Designing a minibinder for a cyclase family protein

A protein surface that mixes greasy and charged side chains poses two problems at once: a binder must shield the hydrocarbon from water without leaving the neighbouring charges short of partners. The target here, a cyclase family protein from a Hydrogenedentes bacterium, offers such a surface on its helices and nearby loops. No binder described here has been made or tested, and all structures and outcomes are computed.

Target sequence, possibly one domain of the protein: MFAIDLSRYDLVDLSMPVVPNQLTEGRPFEVKEGRLGDGTLKYDIVNTHTHVGTHIESPVHFYFRGNTCTDYPLDHFMGRAALVTTAIPESAQRVTLDHIRPQLEPKRGQFEILYVRNDTARRPLFIDLDCVRYFAEFNLKLFIFEHTINFGDTSLEAGRIFHDLLLSRDTLLVEFPQNGAALTKPDFYVFAVPLRIQGIDSSGCRLFAVVER

Starting binder, 70 residues: SMKEEAEKIVELVEEEDLIDRLANLAHGIVMDAINEGEGEEAKAAIDYFEDRYPDNEELQEKLKELRKEL

In the starting model, the binder's first two helices lie against the target. Binder Ile9, Leu12 and Leu25 gather around target Ile161, while binder Arg21 pairs with target Asp164, and binder Glu5 and Asp32 with target Arg160. Binder His27 and Met31 rest on Phe64 in a target loop.

Each design mutates the reference, meaning the best binder so far, and is compared with it. Mutations are always in the binder, and residues numbered above 70 always belong to the target.

The first design makes Val13→Tyr in the first helix, and looks like a far worse binder than the reference in the prediction. Valine only grazes target Ile161, and with tyrosine the binder has no reliable placement. A light contact need not mean spare room: the large ring may crowd the interface or the binder's own helices.

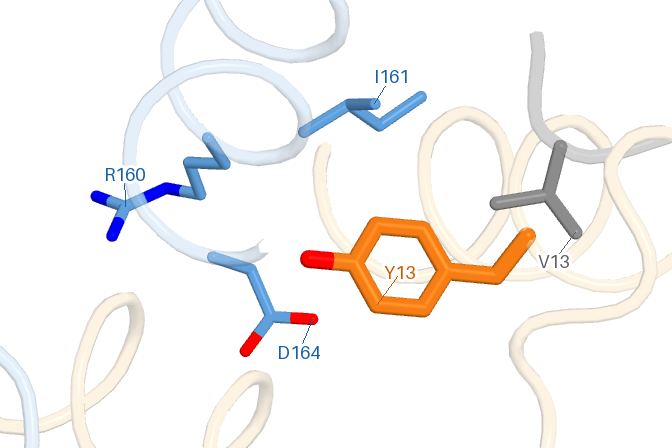
Val13→Tyr near target Arg160, Ile161 and Asp164, with the old side chain gray, the new one orange and target residues blue. In every panel, a dashed line is a polar contact in that particular model; some don't hold up in repeat predictions, and the text doesn't count them.

The next design combines Ile9→His and Leu12→Lys, and predicted binding goes down sharply. Both original side chains sit on the first helix and cover target Glu157 and Ile161, with Leu12 also reaching Ala158. The variant yields no trustworthy complex. Polar groups are costly to bury against hydrocarbon, which probably matters here, although the two mutations cannot be judged separately.

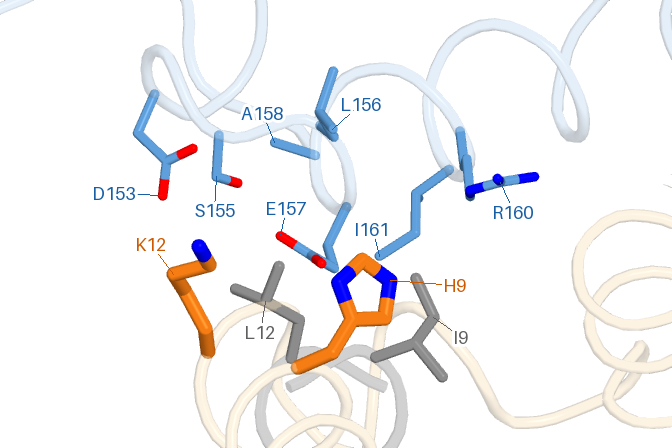
Ile9→His and Leu12→Lys laid onto the reference pose, near target Glu157, Ala158 and Ile161.

Once Asn24→Asp is introduced in the second helix, the modelled interaction weakens greatly. Asparagine leans on target Tyr63 and hydrogen-bonds to Asp164, whereas the variant finds no dependable pose. Aspartate has nearly the same shape, but it lacks the amide's hydrogen-bond donor and would set one negative charge against another, a likely cause of the loss.

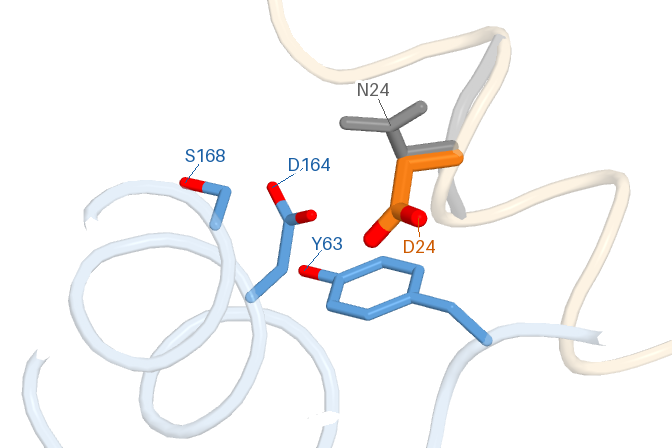
Asn24→Asp laid onto the reference pose, near target Tyr63, Asp164 and Ser168.

Benchmarked against the reference, a design with His27→Asn and Met31→Ala ranks higher for predicted binding. Both original residues, on the second helix, lie against target Phe64. Asn27 instead rests on target Tyr63 and hydrogen-bonds to the backbone of Phe64, while Ala31 stays against that residue. Binder Ile34 and Glu69 now reach Phe64 too, and Asn24 settles against Asp164. The smaller side chains may let the target loop nestle closer. Neither can be credited alone, and both are carried into the new reference.

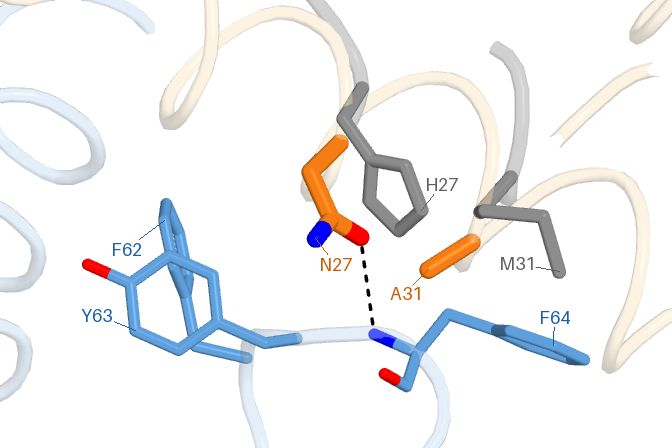
His27→Asn and Met31→Ala beside target Phe62, Tyr63 and Phe64.

The design with Asp17→Gly and Arg21→Pro loses much of its predicted affinity. Asp17, in the loop between the first two helices, only brushes target Arg133. Arg21, on the second helix, makes a salt bridge to Asp164, lies on Leu165 and hydrogen-bonds to Ser168. No convincing complex emerges for the variant. Proline cannot replace those polar bonds and may distort the helix, while glycine may loosen the loop.

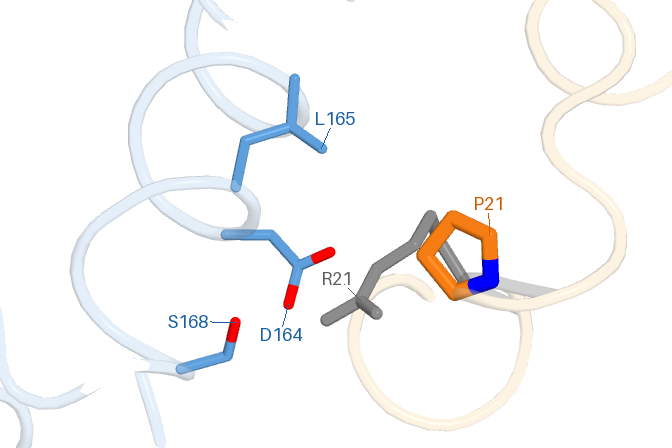
Arg21→Pro laid onto the reference pose, near target Asp164, Leu165 and Ser168.

With Ile29→Val in the second helix and Glu69→Arg in the fourth, the binder is expected to bind far less strongly than the reference. Valine keeps isoleucine's contact with target Arg160. Glu69 touches target Phe64 and pairs with target Arg65, but Arg69 holds no lasting contact, perhaps because the positive charges repel. Elsewhere, binder Glu5 loses its salt bridge to Arg160 and sits near the like-charged Glu157. Either mutation could contribute.

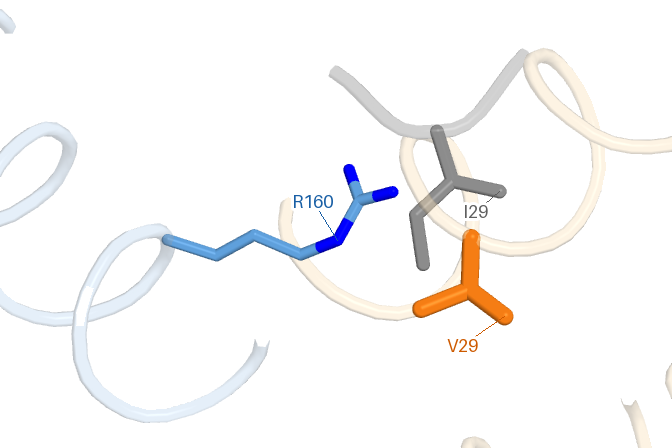
Ile29→Val beside target Arg160.

The design pairing Glu16→Ala with Asn27→Thr looks like a worse binder in the prediction. Glu16, on the first helix, has a backbone hydrogen bond with target Arg133 but lies near the negative Asp130; alanine merely skims Leu129 and Asp130. Thr27 loses asparagine's hold on target Tyr63 and the Phe64 backbone, possibly because its hydroxyl has less reach than the amide. The lost hydrogen bonds may outweigh any relief from repulsion, and the reference stands.

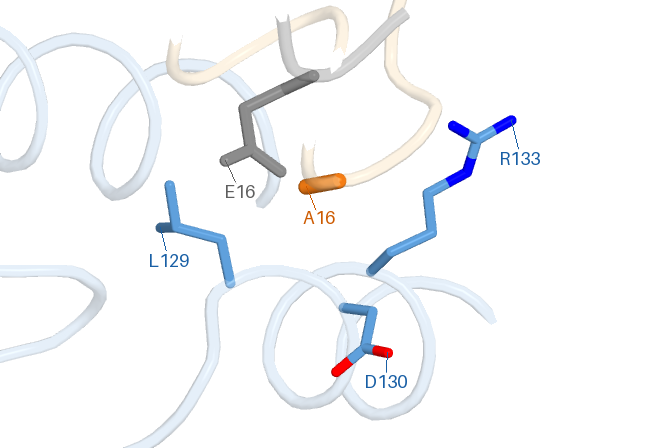
Glu16→Ala near target Leu129, Asp130 and Arg133.

For Ile34→Leu, on the second helix, predicted binding stays about where it is. Both side chains rest on target Phe64. They are equally sized hydrocarbons that differ in branching, and in this setting either seems to suit the ring. The reference keeps Ile34.

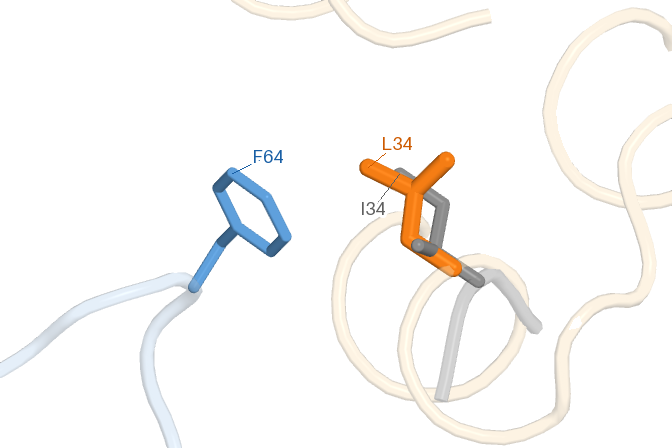
Ile34→Leu beside target Phe64.

Once Leu12→Phe is introduced, the modelled interaction strengthens. Phenylalanine retains leucine's contacts with target Glu157, Ala158 and Ile161 and extends to Leu129, so the broader ring plausibly covers more of this hydrophobic patch. The surroundings adjust as well: binder Asp20 gains a salt bridge to Arg133, Glu16 moves clear of Asp130 and loses its bond to Arg133, and Ile9 leaves Ile161. Phe12 joins the reference.

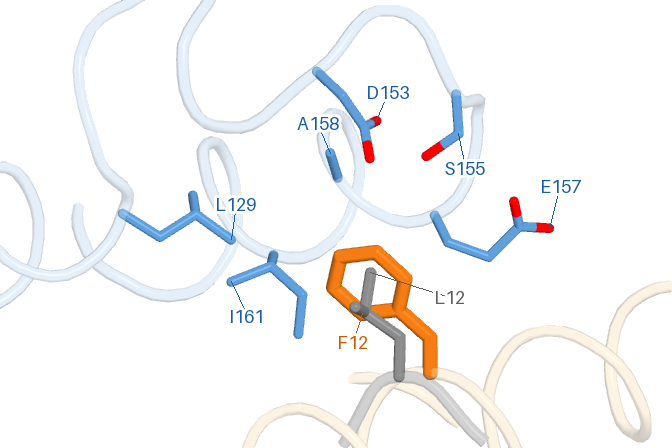
Leu12→Phe among target Leu129, Glu157, Ala158 and Ile161.

Set against this reference, a design with Phe12→Tyr and Ile34→Leu ranks far lower for predicted binding. Tyrosine gains a hydrogen bond to target Asp153 and keeps Glu157, Ala158 and Ile161, but loses Leu129. Leu34 still meets target Phe64. The hydroxyl may draw the ring away from the hydrophobic patch, but with two mutations present the loss cannot be assigned to tyrosine.

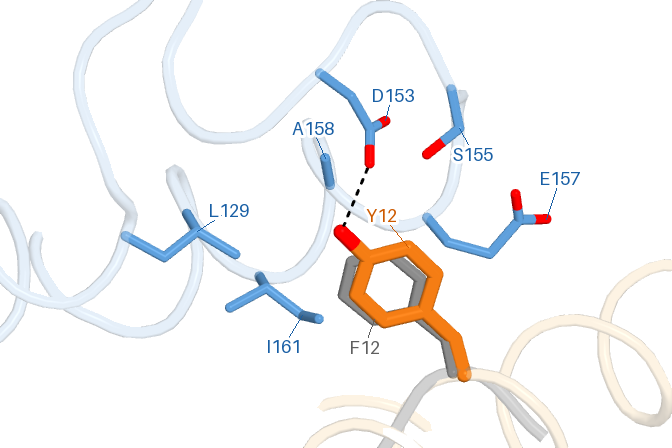
Phe12→Tyr near target Leu129, Asp153, Glu157 and Ile161.

Made alone in the reference that carries Phe12, Ile34→Leu costs a great deal of predicted affinity. Leucine touches target Phe64 just as isoleucine does, so the contacts offer no explanation. The same mutation is neutral alongside Leu12, a warning that such results may not transfer between backgrounds. It could also account for the preceding loss, which leaves the effect of Tyr12 unresolved.

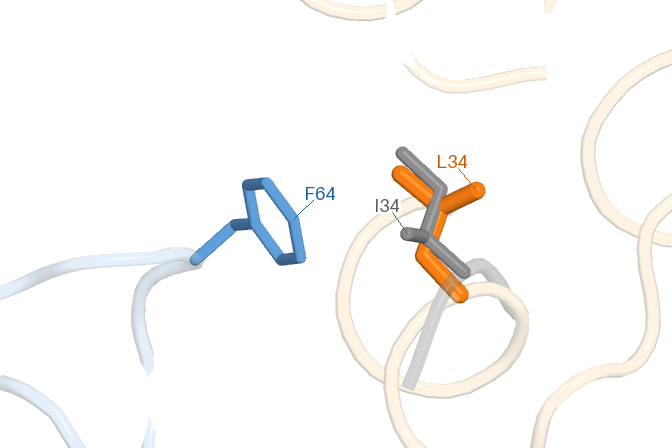
Ile34→Leu beside target Phe64, in the binder carrying Phe12.

A design with Glu16→Asn and Leu18→Phe is expected to bind more strongly than the reference. Neither glutamate nor asparagine at position 16 holds a steady target contact here. At the start of the second helix, Phe18 keeps leucine's contacts with target Arg133 and Ile161 and adds Leu129, while binder Asp17 gains a backbone hydrogen bond with Arg133. An aromatic ring suits both hydrocarbon and the flat end of an arginine, making Phe18 the likelier contributor, though it is not isolated. Both mutations enter the reference.

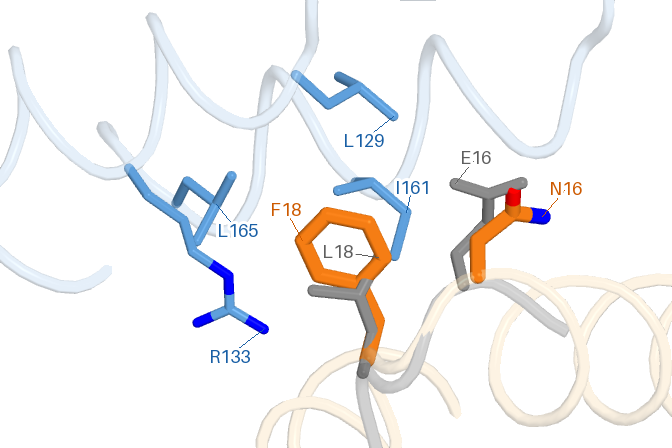
Glu16→Asn and Leu18→Phe near target Leu129, Arg133, Ile161 and Leu165.

The design combining Arg21→Lys and Leu25→Arg looks like a far worse binder in the prediction. Arg21 bonds to target Asp164 and Ser168, while Leu25, a helical turn along, covers Arg160, Ile161 and Asp164. The variant has no reliable placement. Lysine preserves the charge but not arginine's spread of hydrogen-bond donors, and Arg25 would put a positive charge against hydrocarbon and close to Arg160. Either could be damaging.

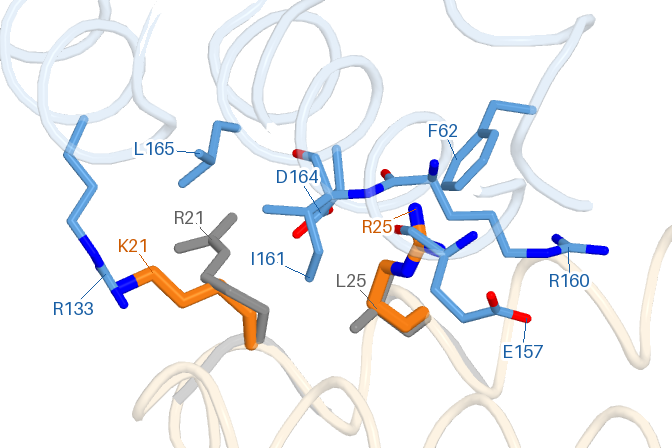
Arg21→Lys and Leu25→Arg laid onto the reference pose, near target Arg160, Ile161 and Asp164.

With Arg21→Met alone, predicted binding falls steeply. Methionine lies against target Ile161, Asp164 and Leu165, but makes neither the salt bridge to Asp164 nor the hydrogen bond to Ser168. Farther away, binder Asn27 loses its hydrogen bond and Ile34 its contact with target Phe64. A long nonpolar chain seems insufficient here, which suggests that arginine's charged head helps hold the binder in register.

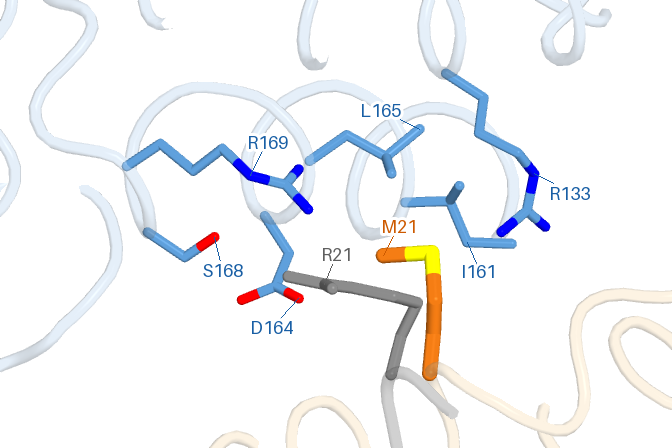
Arg21→Met near target Ile161, Asp164, Leu165 and Ser168.

Once Phe18→Asn is introduced, the modelled interaction weakens greatly. Asparagine hydrogen-bonds to target Arg133 and still touches Ile161, but it gives up the ring's packing against Leu129 and Arg133. Binder Asp17 also loses its backbone hydrogen bond. As a single mutation, this supports the inference that hydrophobic coverage is worth more at position 18 than a new polar bond.

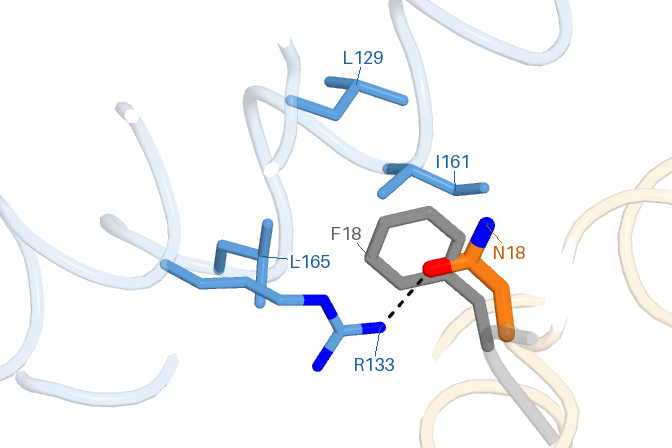
Phe18→Asn among target Leu129, Arg133, Ile161 and Leu165.

Benchmarked against the reference, the Glu69→Gly design ranks about equally for predicted binding. Glycine gives up the salt bridge with target Arg65 and only grazes target Phe64, while binder Ala31 picks up target Tyr63. The bridge thus seems dispensable, perhaps because water competes for charges at the rim of an interface. Its loss alone is unlikely to explain the earlier result with Arg69. The reference keeps Glu69.

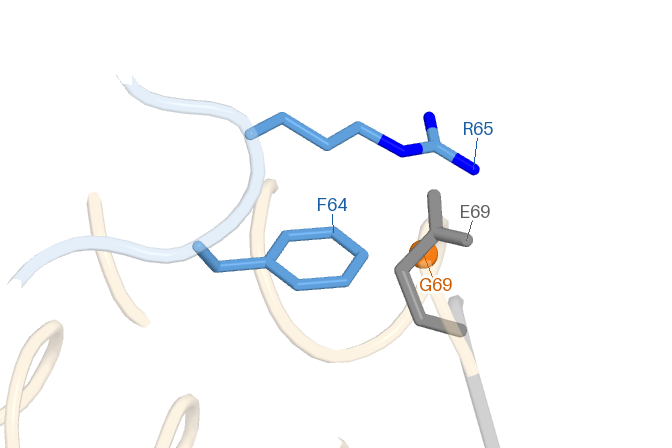
Glu69→Gly beside target Phe64 and Arg65.

The design with Phe12→Leu and Ala31→Tyr loses a large share of its predicted affinity. Leu12 keeps target Glu157 and Ile161 but lets go of Leu129 and Ala158. Tyr31 spreads across target Phe62, Tyr63 and Phe64, while binder Ile34 loses Phe64. Returning to leucine undoes an earlier gain, and the bulky tyrosine may also hold the loop away, though its own effect is not isolated.

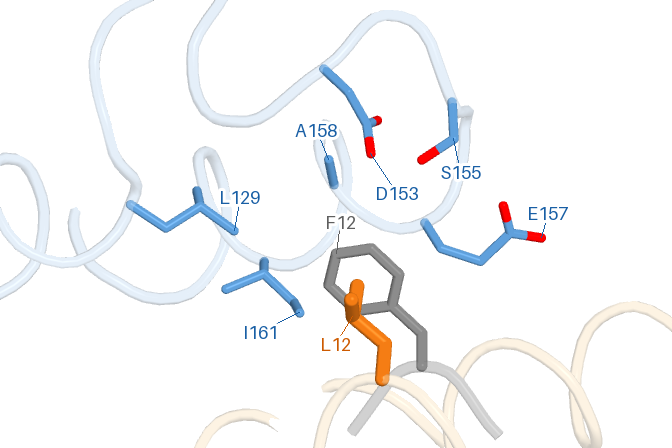
Phe12→Leu among target Leu129, Glu157, Ala158 and Ile161.

With Ile9→Ala and Arg21→Lys, the binder is expected to bind far less strongly than the reference. Ile9 rests on target Glu157 and Arg160, and Arg21 engages Asp164, Leu165 and Ser168; the variant produces no credible complex. Alanine would strip away packing, and lysine may fail to span arginine's polar partners. Lysine is never tried alone here, so its share remains uncertain.

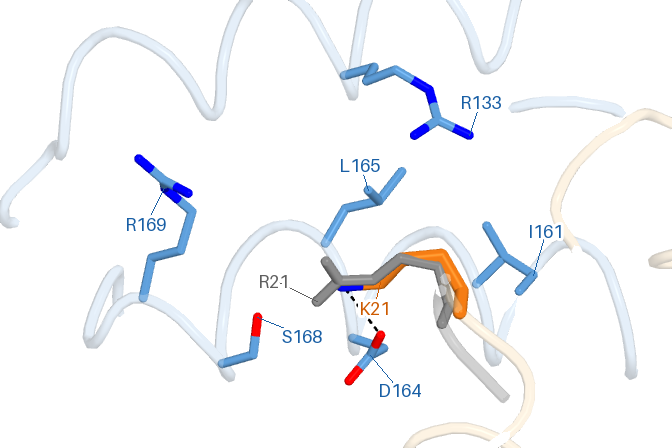
Arg21→Lys near target Asp164, Leu165 and Ser168.

The best design overall therefore carries Leu12→Phe, Glu16→Asn, Leu18→Phe, His27→Asn and Met31→Ala. It is predicted to bind far better than the starting binder, and its interface is modelled with confidence.

Final binder: SMKEEAEKIVEFVEENDFIDRLANLANGIVADAINEGEGEEAKAAIDYFEDRYPDNEELQEKLKELRKEL

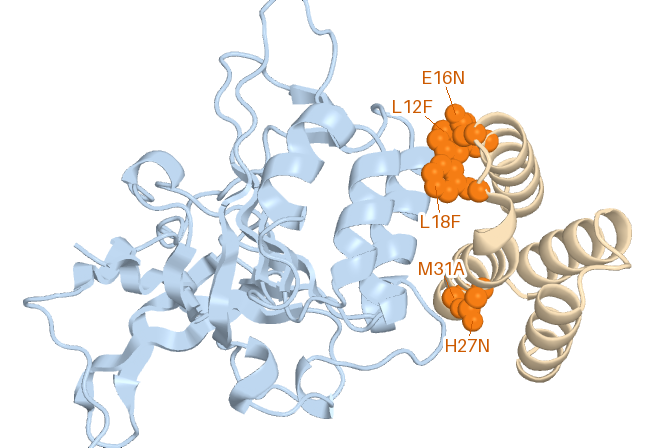
The final complex, with the target pale blue, the binder pale orange and the side chains that differ from the start shown as orange spheres.

For this target, the predictions favor hydrophobic coverage of Leu129 and Ile161, bordered by well-matched polar groups. Phenylalanines at binder positions 12 and 18 reach both residues, while Ile9, Leu25 and Ile29 pack along target Arg160. Target Asp164 is best served by binder Arg21 and the neutral amide of Asn24. Binder Glu5 and Asp32 pair with Arg160, and Asp20 with Arg133, although these bridges are never mutated directly. At the target's Tyr63 and Phe64, the favored arrangement is the compact pair Asn27 and Ala31, with isoleucine at binder position 34. Binder Glu69 appears less important.

The predictions argue against a bulky ring at binder position 13, a negative charge at 24, a small polar residue at 18 and giving up the arginine at 21. With less certainty, since these mutations come in pairs, they also discourage polar or charged residues at 9, 12 and 25, a positive charge at 69 and a large side chain at 31.